The starting design was a 124-residue nanobody (VHH) against YhbS, a putative N-acetyltransferase from Marinilabilia salmonicolor. It sat around target Leu160, which was enclosed by binder Glu35, Phe39, Phe49, Ala52, Thr101 and Phe112. Glu35 also hydrogen-bonded to the Leu160 backbone, while binder Phe39, Phe112 and Trp114 covered target Leu163. On a separate target helix, binder Phe33 rested against Lys109 and Gln110, and CDR3 serines hydrogen-bonded to Lys109 and Glu102. All structures and binding effects described here were computed, not measured. Residues are numbered sequentially along each chain, not by an antibody scheme, and all changes were in the binder.

Target sequence: MKGKEIKILQAKDADLKHILFVDKTVFGSNEKADLTARIIKDNAAQPVVTFLAFDDQTAVGYAIFANAEVDGWHQSDHVSILAPLAVIPEYKDSQVNKLLIEEGIKKLKQMGTEMVFTFGNPEYYKKFGFVPEAESFGFAPPATLTNESREKWMVQALTLKGLSKNVGSVVCSESMNKPEFWGL

Starting design: EVQLVESGGGLVRAGGSLRLSCAASLRYTDDPFLEVGWFRQDPGKEREFVAAIFWRDGSTSYPDSVKGRFTISKDNARNAVYLQMNNLKPEDTAVYYCAVTESDPDSSGSHFYWGQGTQVTVSS

Predicted starting complex, target first:
């Protein structure tokens, strides 16, 4: 693995090209890149916080944390969804994923976010503090994920209040409510 | 590892008051995300959030079920947190646990620590 000094930056509007480059490299299609661009620009998903990983001048990964709501919660209680998380295959063993997730969670804590959710491989995400089967704690997934394996819908509380049992469906923006966004 | 010791539980009549204490061995007191609080649990039920305070700035949070009746406070010199419970009702009967969330600056994720609990019983 070359370029051991990875830099993590919070993405700005001008950095969208780097996110799309990583998307095309990882997924091989313009359709995923278009979906990613729509979420970043979707007012209903705001605040959206995006981090990019660079090896020198080359974007090698990104993570998007988009705003979501839980039905029945007070509007001042914020939750987020980590999706997508993408890293070019050459960097899978270089801790780029870890750095992206850590910076994102740190930012969410600064913003007062109560909980963060994600969908994916539970064995992978457990090492970053995610707990599988978020629905068993009362947090049903977005509608597009309800037919998926329960263990893939995961949660991490960022505050003590977030550890309370407070049932409700997680509601994401319509941009994220597409099966193709989740790779389904 | 954070050590948490609760005290001050007991038997009280409905409408009465109790004050719980939690002595905590806090380490990262300059961390703006260090949070200390209280949960409660009845036998056979899920743990319920009761109150929390951010150690550095003193901001507090409560669920609606206790807002206006319960007050959390801290004593920086003693590394202690208190829960003042007023106008107690039978439905407040539970084991009350002190809890801490902290982030080690050198690791990822949040860590949560719990005390052994103290019994509060509110009689009719």
């Amino acid at each position: 693995m070359k370029g051991k000094e990875i830099k993590i930056l919070q993405a700005k509007d001008a950095d969208l090209k780097h996110i799309l480059f990583v998307d095309k490299t990882v997924f091989g299609s313009n359709e995923k890149a278009d979906l990613t661009a729509r979420i970043i620009k979707d007012n209903a998903a705001q605040p959206v916080v995006t981090f990019l990983a660079f090896d020198d001048q080359t974007a090698v990964g990104y993570a998007i944390f988009a705003n979501a709501e839980v039905d029945g919660w007070h509007q001042s209680d914020h939750v987020s969804i980590l999706a997508p998380l993408a890293v070019i295959p050459e960097y899978k063993d270089s801790q780029v994923n870890k750095l992206l997730i850590e910076e994102g969670i740190k930012k969410l804590k600064q913003m007062g976010t109560e909980m963060v959710f994600t969908f994916g491989n539970p064995e992978y995400y457990k090492k970053f503090g995610f707990v599988p089967e978020a629905e068993s704690f009362g947090f049903a997934p977005p509608a597009t994920l309800t037919n998926e394996s329960r263990e893939k819908w995961m949660v991490q509380a960022l505050t003590l209040k977030g550890l309370s049992k407070n049932v409700g469906s997680v509601v994401c923006s319509e941009s994220m409510n597409k099966p193709e966004f989740w790779g389904l | 590892e954070v050590q948490l010791v609760e005290s001050g539980g007991g038997l009280v009549r409905a409408g009465g008051s109790l004050r719980l204490s939690c002595a905590a061995s806090l380490r990262y007191t300059d961390d703006p995300f260090l949070e200390v609080g209280w949960f409660r649990q009845d036998p056979g039920k899920e743990r319920e959030f009761v109150a929390a305070i951010f150690w550095r700035d003193g901001s507090t949070s409560y669920p609606d079920s206790v807002k206006g009746r319960f007050t959390i406070s801290k004593d920086n010199a003693r590394n202690a947190v208190y829960l003042q419970m007023n106008n107690l009702k039978p439905e407040d009967t539970a084991v009350y646990y002190c809890a801490v969330t902290e982030s080690d600056p050198d690791s990822s994720g949040s860590h949560f620590y719990w005390g052994q609990g103290t019994q509060v019983t509110v009689s009719s």

The first variant combined G109R and S110T in CDR3 and was predicted to improve binding. Binder Gly109 had only grazed the target, whereas arginine reached far enough to hydrogen-bond to the backbone of target Lys127. Thr110 kept the serine's hydrogen bond to target Lys109. Binder Ser108 gained a backbone hydrogen bond to that lysine but lost its packing against target Glu102. The added polar contacts may explain the gain, though neither change was isolated. This variant became the parent sequence.

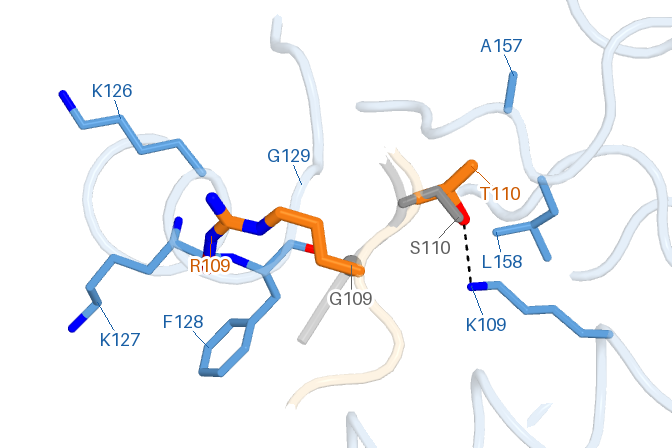
G109R and S110T near target Lys109, Lys127, Phe128 and Gly129, with old side chains in gray, new ones in orange and target residues in blue. Throughout, dashed lines are the polar contacts of just the one model drawn; the text counts only contacts that most of the models share.

S108L with F112M, both in CDR3, ranked far worse, and the variant could not be placed reliably on the target. In the parent sequence, Ser108 had bonded to target Lys109 through its backbone, and Phe112 had covered target Ala157, Leu160 and Leu163. A bulkier residue at the polar site, or a flexible chain in place of the flat ring, could have been responsible.

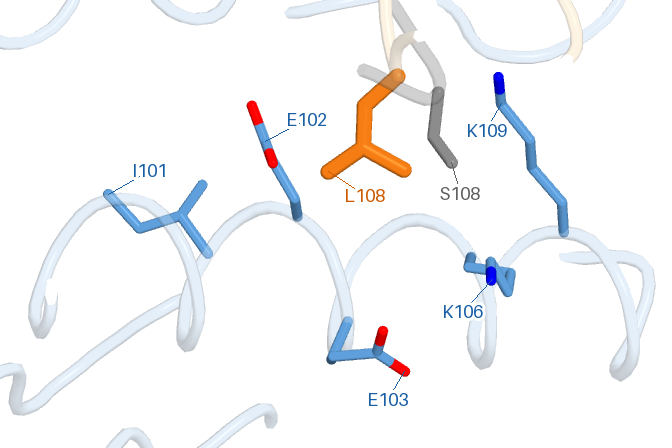
S108L, laid onto the parent's pose, near target Glu102, Lys106 and Lys109.

S108E alone was predicted to weaken binding greatly and left the binding mode uncertain. Glutamate could in principle have kept the serine's backbone bond to target Lys109, so the side chain was the likelier problem. It was longer and brought a negative charge near target Glu102.

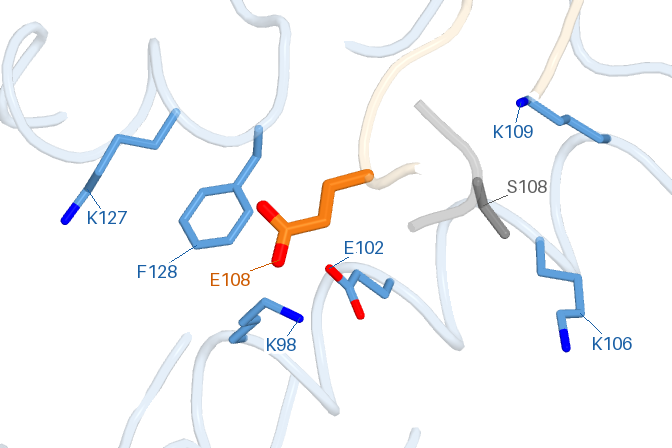
S108E, laid onto the parent's pose, near target Glu102, Lys106 and Lys109.

For F33V in CDR1 together with F112Y, predicted affinity was much lower, and no dependable complex emerged. Valine removed the ring that had lain against target Lys109 and Gln110. Tyrosine added a hydroxyl to the ring covering target Leu160 and Leu163, where a polar group might be costly to bury. Their effects could not be separated.

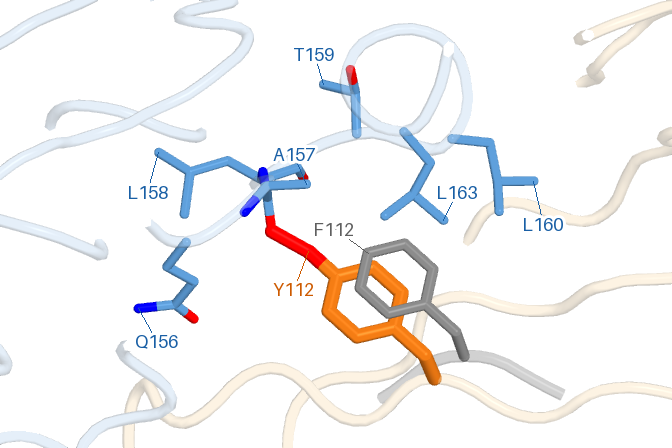
F112Y beside target Ala157, Thr159, Leu160 and Leu163.

The CDR1 change E35P had a strongly negative predicted effect, with no well-defined placement on the target. Glu35 had both lain against target Leu160 and hydrogen-bonded to its backbone. Proline has no polar side chain to make that bond and may also have distorted the binder's own backbone.

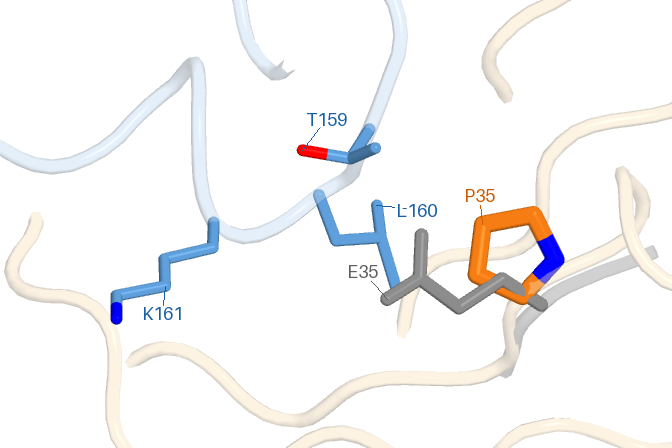
E35P, laid onto the parent's pose, near target Thr159, Leu160 and Lys161.

Pairing E35R with V100N in CDR3 was predicted to impair binding severely, and the model gave no trustworthy orientation. Arginine replaced the hydrogen-bond acceptor facing the backbone of target Leu160 with a longer, positively charged donor. Val100 had scarcely contacted that leucine, but a polar replacement might have disturbed the base of the loop.

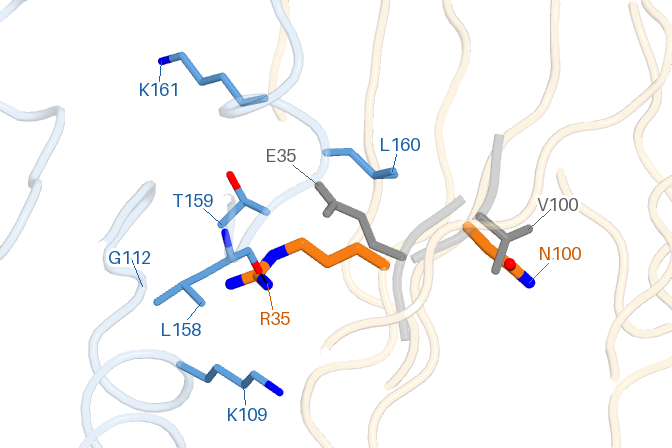
E35R and V100N near target Leu158, Thr159, Leu160 and Lys161.

A variant carrying A99K and S103E in CDR3 ranked far below the parent sequence and lacked a reliable binding mode. Ala99 had been in marginal contact with target Leu160, and Ser103 had hydrogen-bonded to target Lys109. Glutamate might have paired with that lysine, but any benefit could have been outweighed by its length or by placing a charged Lys99 beside the hydrophobic core.

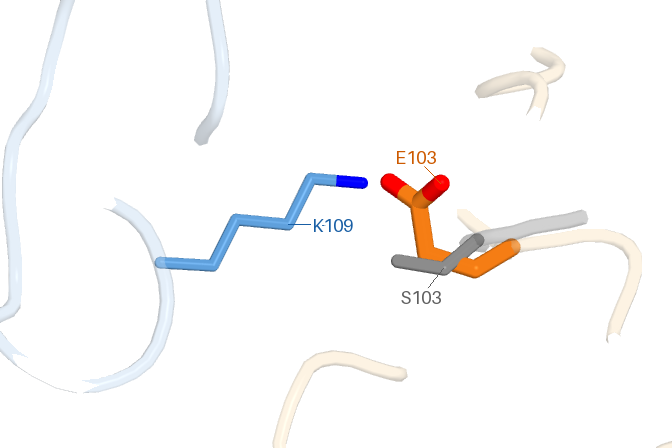
S103E, laid onto the parent's pose, beside target Lys109.

F33A with the CDR3 change S107T was predicted to strengthen binding. Ala33 still met target Lys109 but gave up the phenylalanine's contact with Gln110, and Thr107, like the serine before it, only skirted target Glu102. The new contacts arose elsewhere: binder Ser103 settled against target Lys109, and Ser108 lay against Glu102 and hydrogen-bonded to its backbone. This suggested that CDR3 was better seated on the helix, through either change or both. The pair was carried forward.

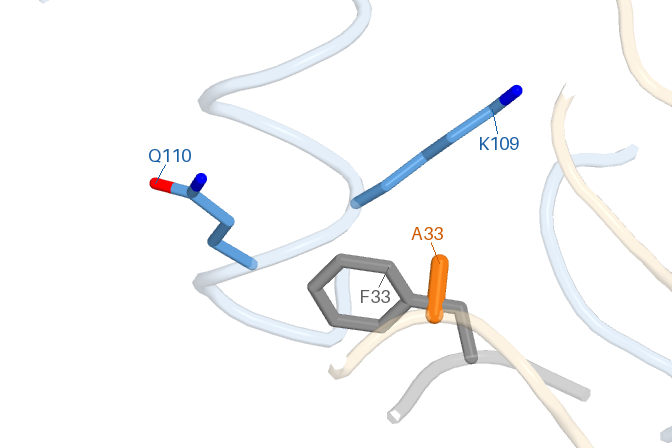
F33A beside target Lys109 and Gln110.

Predicted affinity was higher with T101A in CDR3. Alanine kept the threonine's contact with target Leu160, and binder Glu35 gained a contact with target Thr159. Removing a branched, hydroxyl-bearing side chain may have let the leucine fit more snugly in nonpolar surroundings. The change was added to the parent sequence.

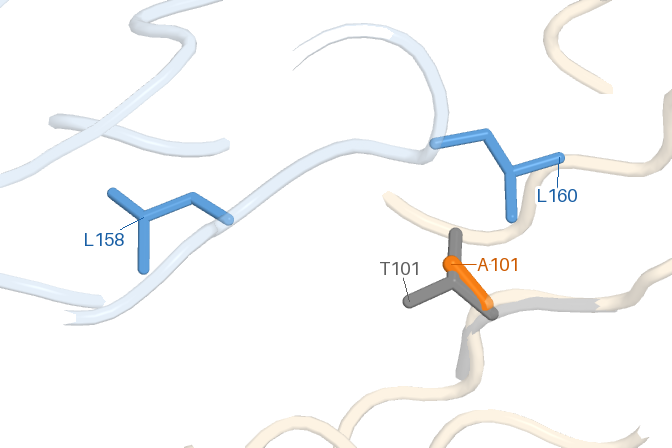
T101A beside target Leu158 and Leu160.

A33F with E35Q left the ranking about unchanged. Phe33 regained its contact with target Gln110, while Gln35 reproduced the glutamate's contacts with target Thr159 and Leu160, including the hydrogen bond to the backbone. Binder Thr107 gained contact with target Glu102, but Ser108 lost its packing and hydrogen bond there, and Ala99 lost contact with Leu160. Position 35 thus appeared to need an acceptor of suitable reach more than a charge, although the two changes might have offset each other. Neither was retained.

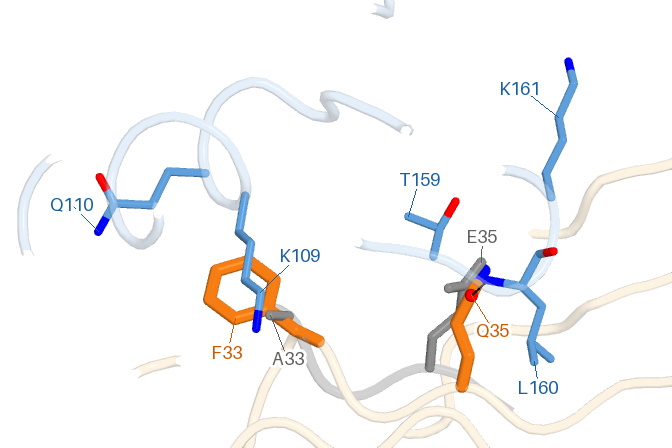
A33F and E35Q near target Lys109, Gln110, Thr159 and Leu160.

The combination of F54W in CDR2 and A101Y was predicted to impair binding greatly, leaving the complex poorly defined. Phe54 had only brushed target Thr159, whereas Ala101 had lain directly against Leu160. Since alanine had outranked threonine there, crowding by tyrosine was a plausible cause, but the larger tryptophan could also have contributed.

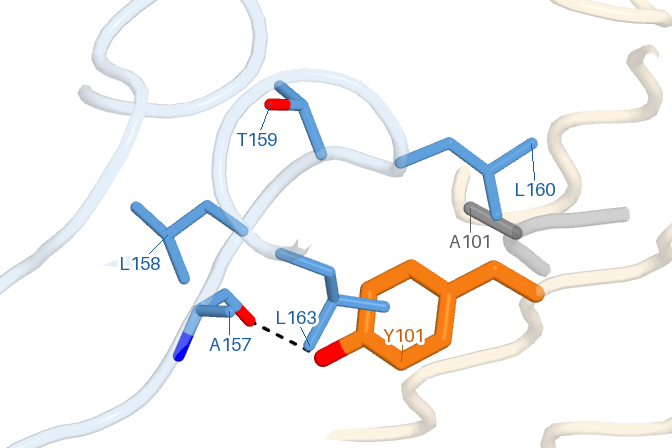
A101Y among target Ala157, Leu158, Leu160 and Leu163.

E35G ranked far worse and yielded no credible placement. Glycine removed the side chain that had contacted target Thr159 and Leu160 and bonded to the leucine's backbone. Together with the proline result, this suggested that the glutamate's contacts helped to anchor the binder.

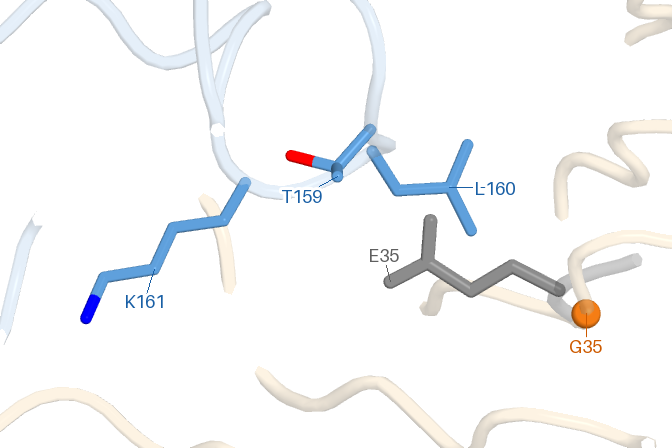
E35G, laid onto the parent's pose, near target Thr159, Leu160 and Lys161.

S108L, this time on its own, gave a much lower predicted affinity. Leucine still lay against target Glu102 and kept the backbone bond to target Lys109, but the serine's hydrogen bond to the Glu102 backbone was gone. That bond had also disappeared in the A33F and E35Q variant without a net penalty, so it was probably not the whole explanation. As with glutamate, the side chain may have been too large for this site.

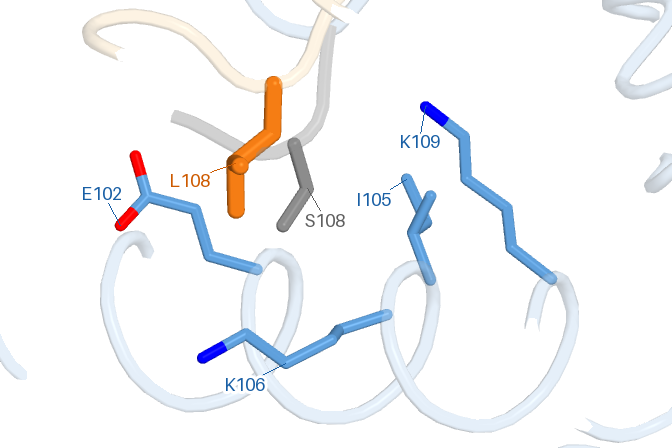
S108L beside target Glu102, Ile105, Lys106 and Lys109.

R109G with T110S, which restored both starting residues, had a negative predicted effect. In the current parent sequence, binder Arg109 lay across target Phe128 and Gly129, and glycine lost those contacts. Gly109 instead made a backbone hydrogen bond to target Lys109, while Ser110 kept the bond to that lysine and added one to the backbone of target Leu158. The extra hydrogen bonds apparently did not make up for the lost packing or a more flexible loop.

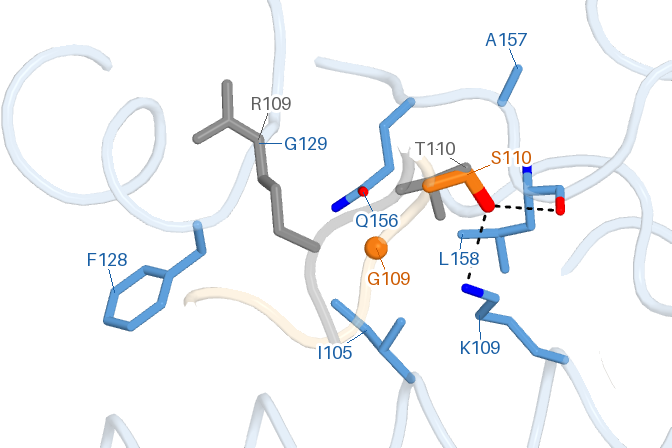
R109G and T110S near target Lys109, Phe128, Gly129 and Leu158.

T107I was predicted to weaken binding. Isoleucine made fuller contact than threonine, lying against target Glu102 and Lys106, but binder Ser108 lost its hydrogen bond to the Glu102 backbone. A nonpolar side chain may have suited this charged surface poorly and shifted the neighboring serine.

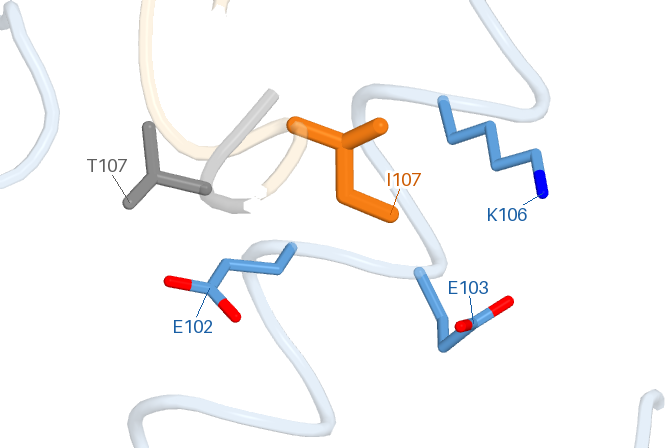
T107I beside target Glu102, Glu103 and Lys106.

With R109E, predicted affinity was lower. Glutamate kept the arginine's contact with target Gly129 but not with Phe128, and binder Ser108 no longer lay against target Glu102. Arginine's greater reach and flat, positively charged tip probably suited this patch better.

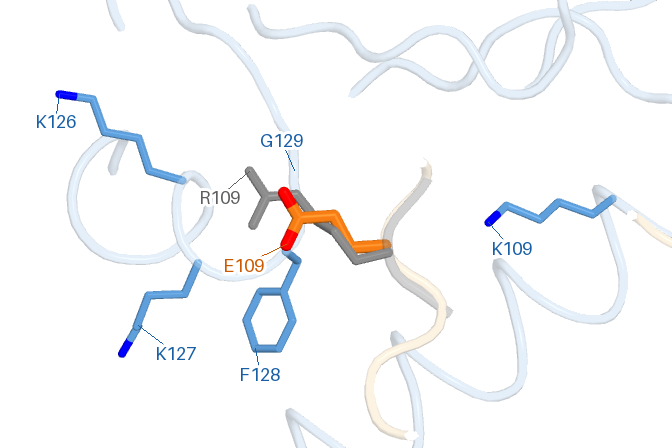
R109E near target Lys127, Phe128 and Gly129.

T107V ranked worse than the parent sequence. Valine, like threonine, made only slight contact with target Glu102, but binder Ser108 lost its backbone hydrogen bond to target Lys109. Because valine has nearly the shape of threonine, this result and the isoleucine one pointed to a role for the hydroxyl, perhaps in solvation or loop conformation. The direct contacts of position 107 did not explain it.

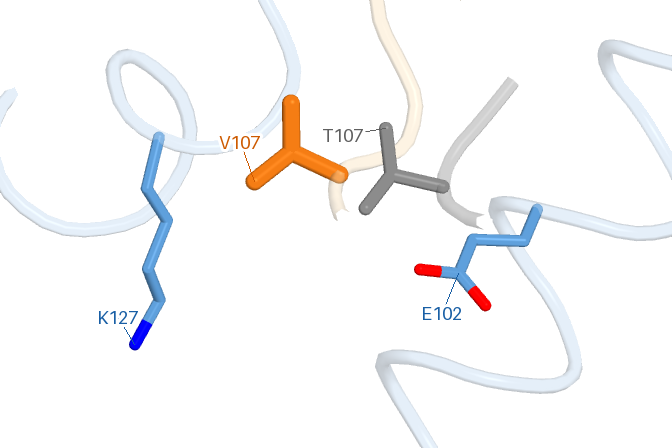
T107V near target Glu102 and Lys127.

The best design overall was the parent sequence reached with T101A, which carried F33A, T101A, S107T, G109R and S110T. It ranked far better than the starting design, and its interface was predicted with confidence.

Final design: EVQLVESGGGLVRAGGSLRLSCAASLRYTDDPALEVGWFRQDPGKEREFVAAIFWRDGSTSYPDSVKGRFTISKDNARNAVYLQMNNLKPEDTAVYYCAVAESDPDTSRTHFYWGQGTQVTVSS

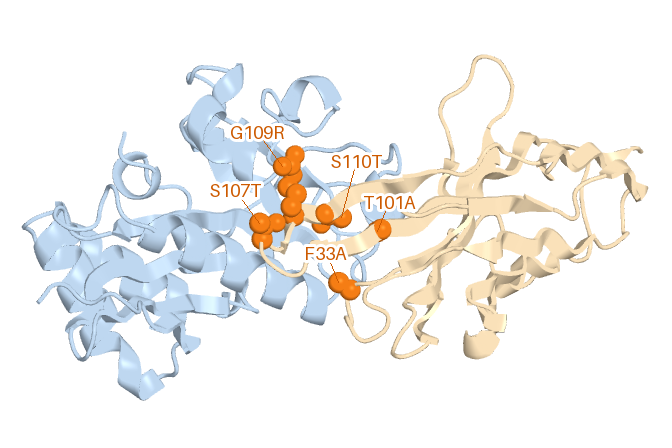
The final complex, with the target in pale blue, the binder in pale orange and side chains that differ from the start as orange spheres.

Overall, the predictions favored a close, mostly nonpolar enclosure of target Leu160 and Leu163. Binder Phe39, Phe49, Phe112 and Trp114 supplied the aromatic surface, and Ala52, Ala99 and Ala101 the small side chains. Of these, only position 101 was changed alone, and alanine was preferred there to threonine. Position 35 appeared to need an acceptor able to reach the Leu160 backbone, either glutamate or possibly glutamine. At the edge, binder Glu46, which was never varied, formed a salt bridge with target Lys165.

Along the helix bearing target Glu102 and Lys109, the predictions favored small hydroxyl-bearing residues: Ser103, Thr107, Ser108 and Thr110. Binder position 109 did best with an arginine reaching target Phe128 and Gly129, while position 33 did not need a ring. The changes most clearly to avoid were proline or glycine at binder position 35, leucine or glutamate at 108, purely nonpolar residues at 107 and glutamate at 109. Added bulk or charge around target Leu160 and replacement of binder Phe112 were also disfavored, though only in paired changes.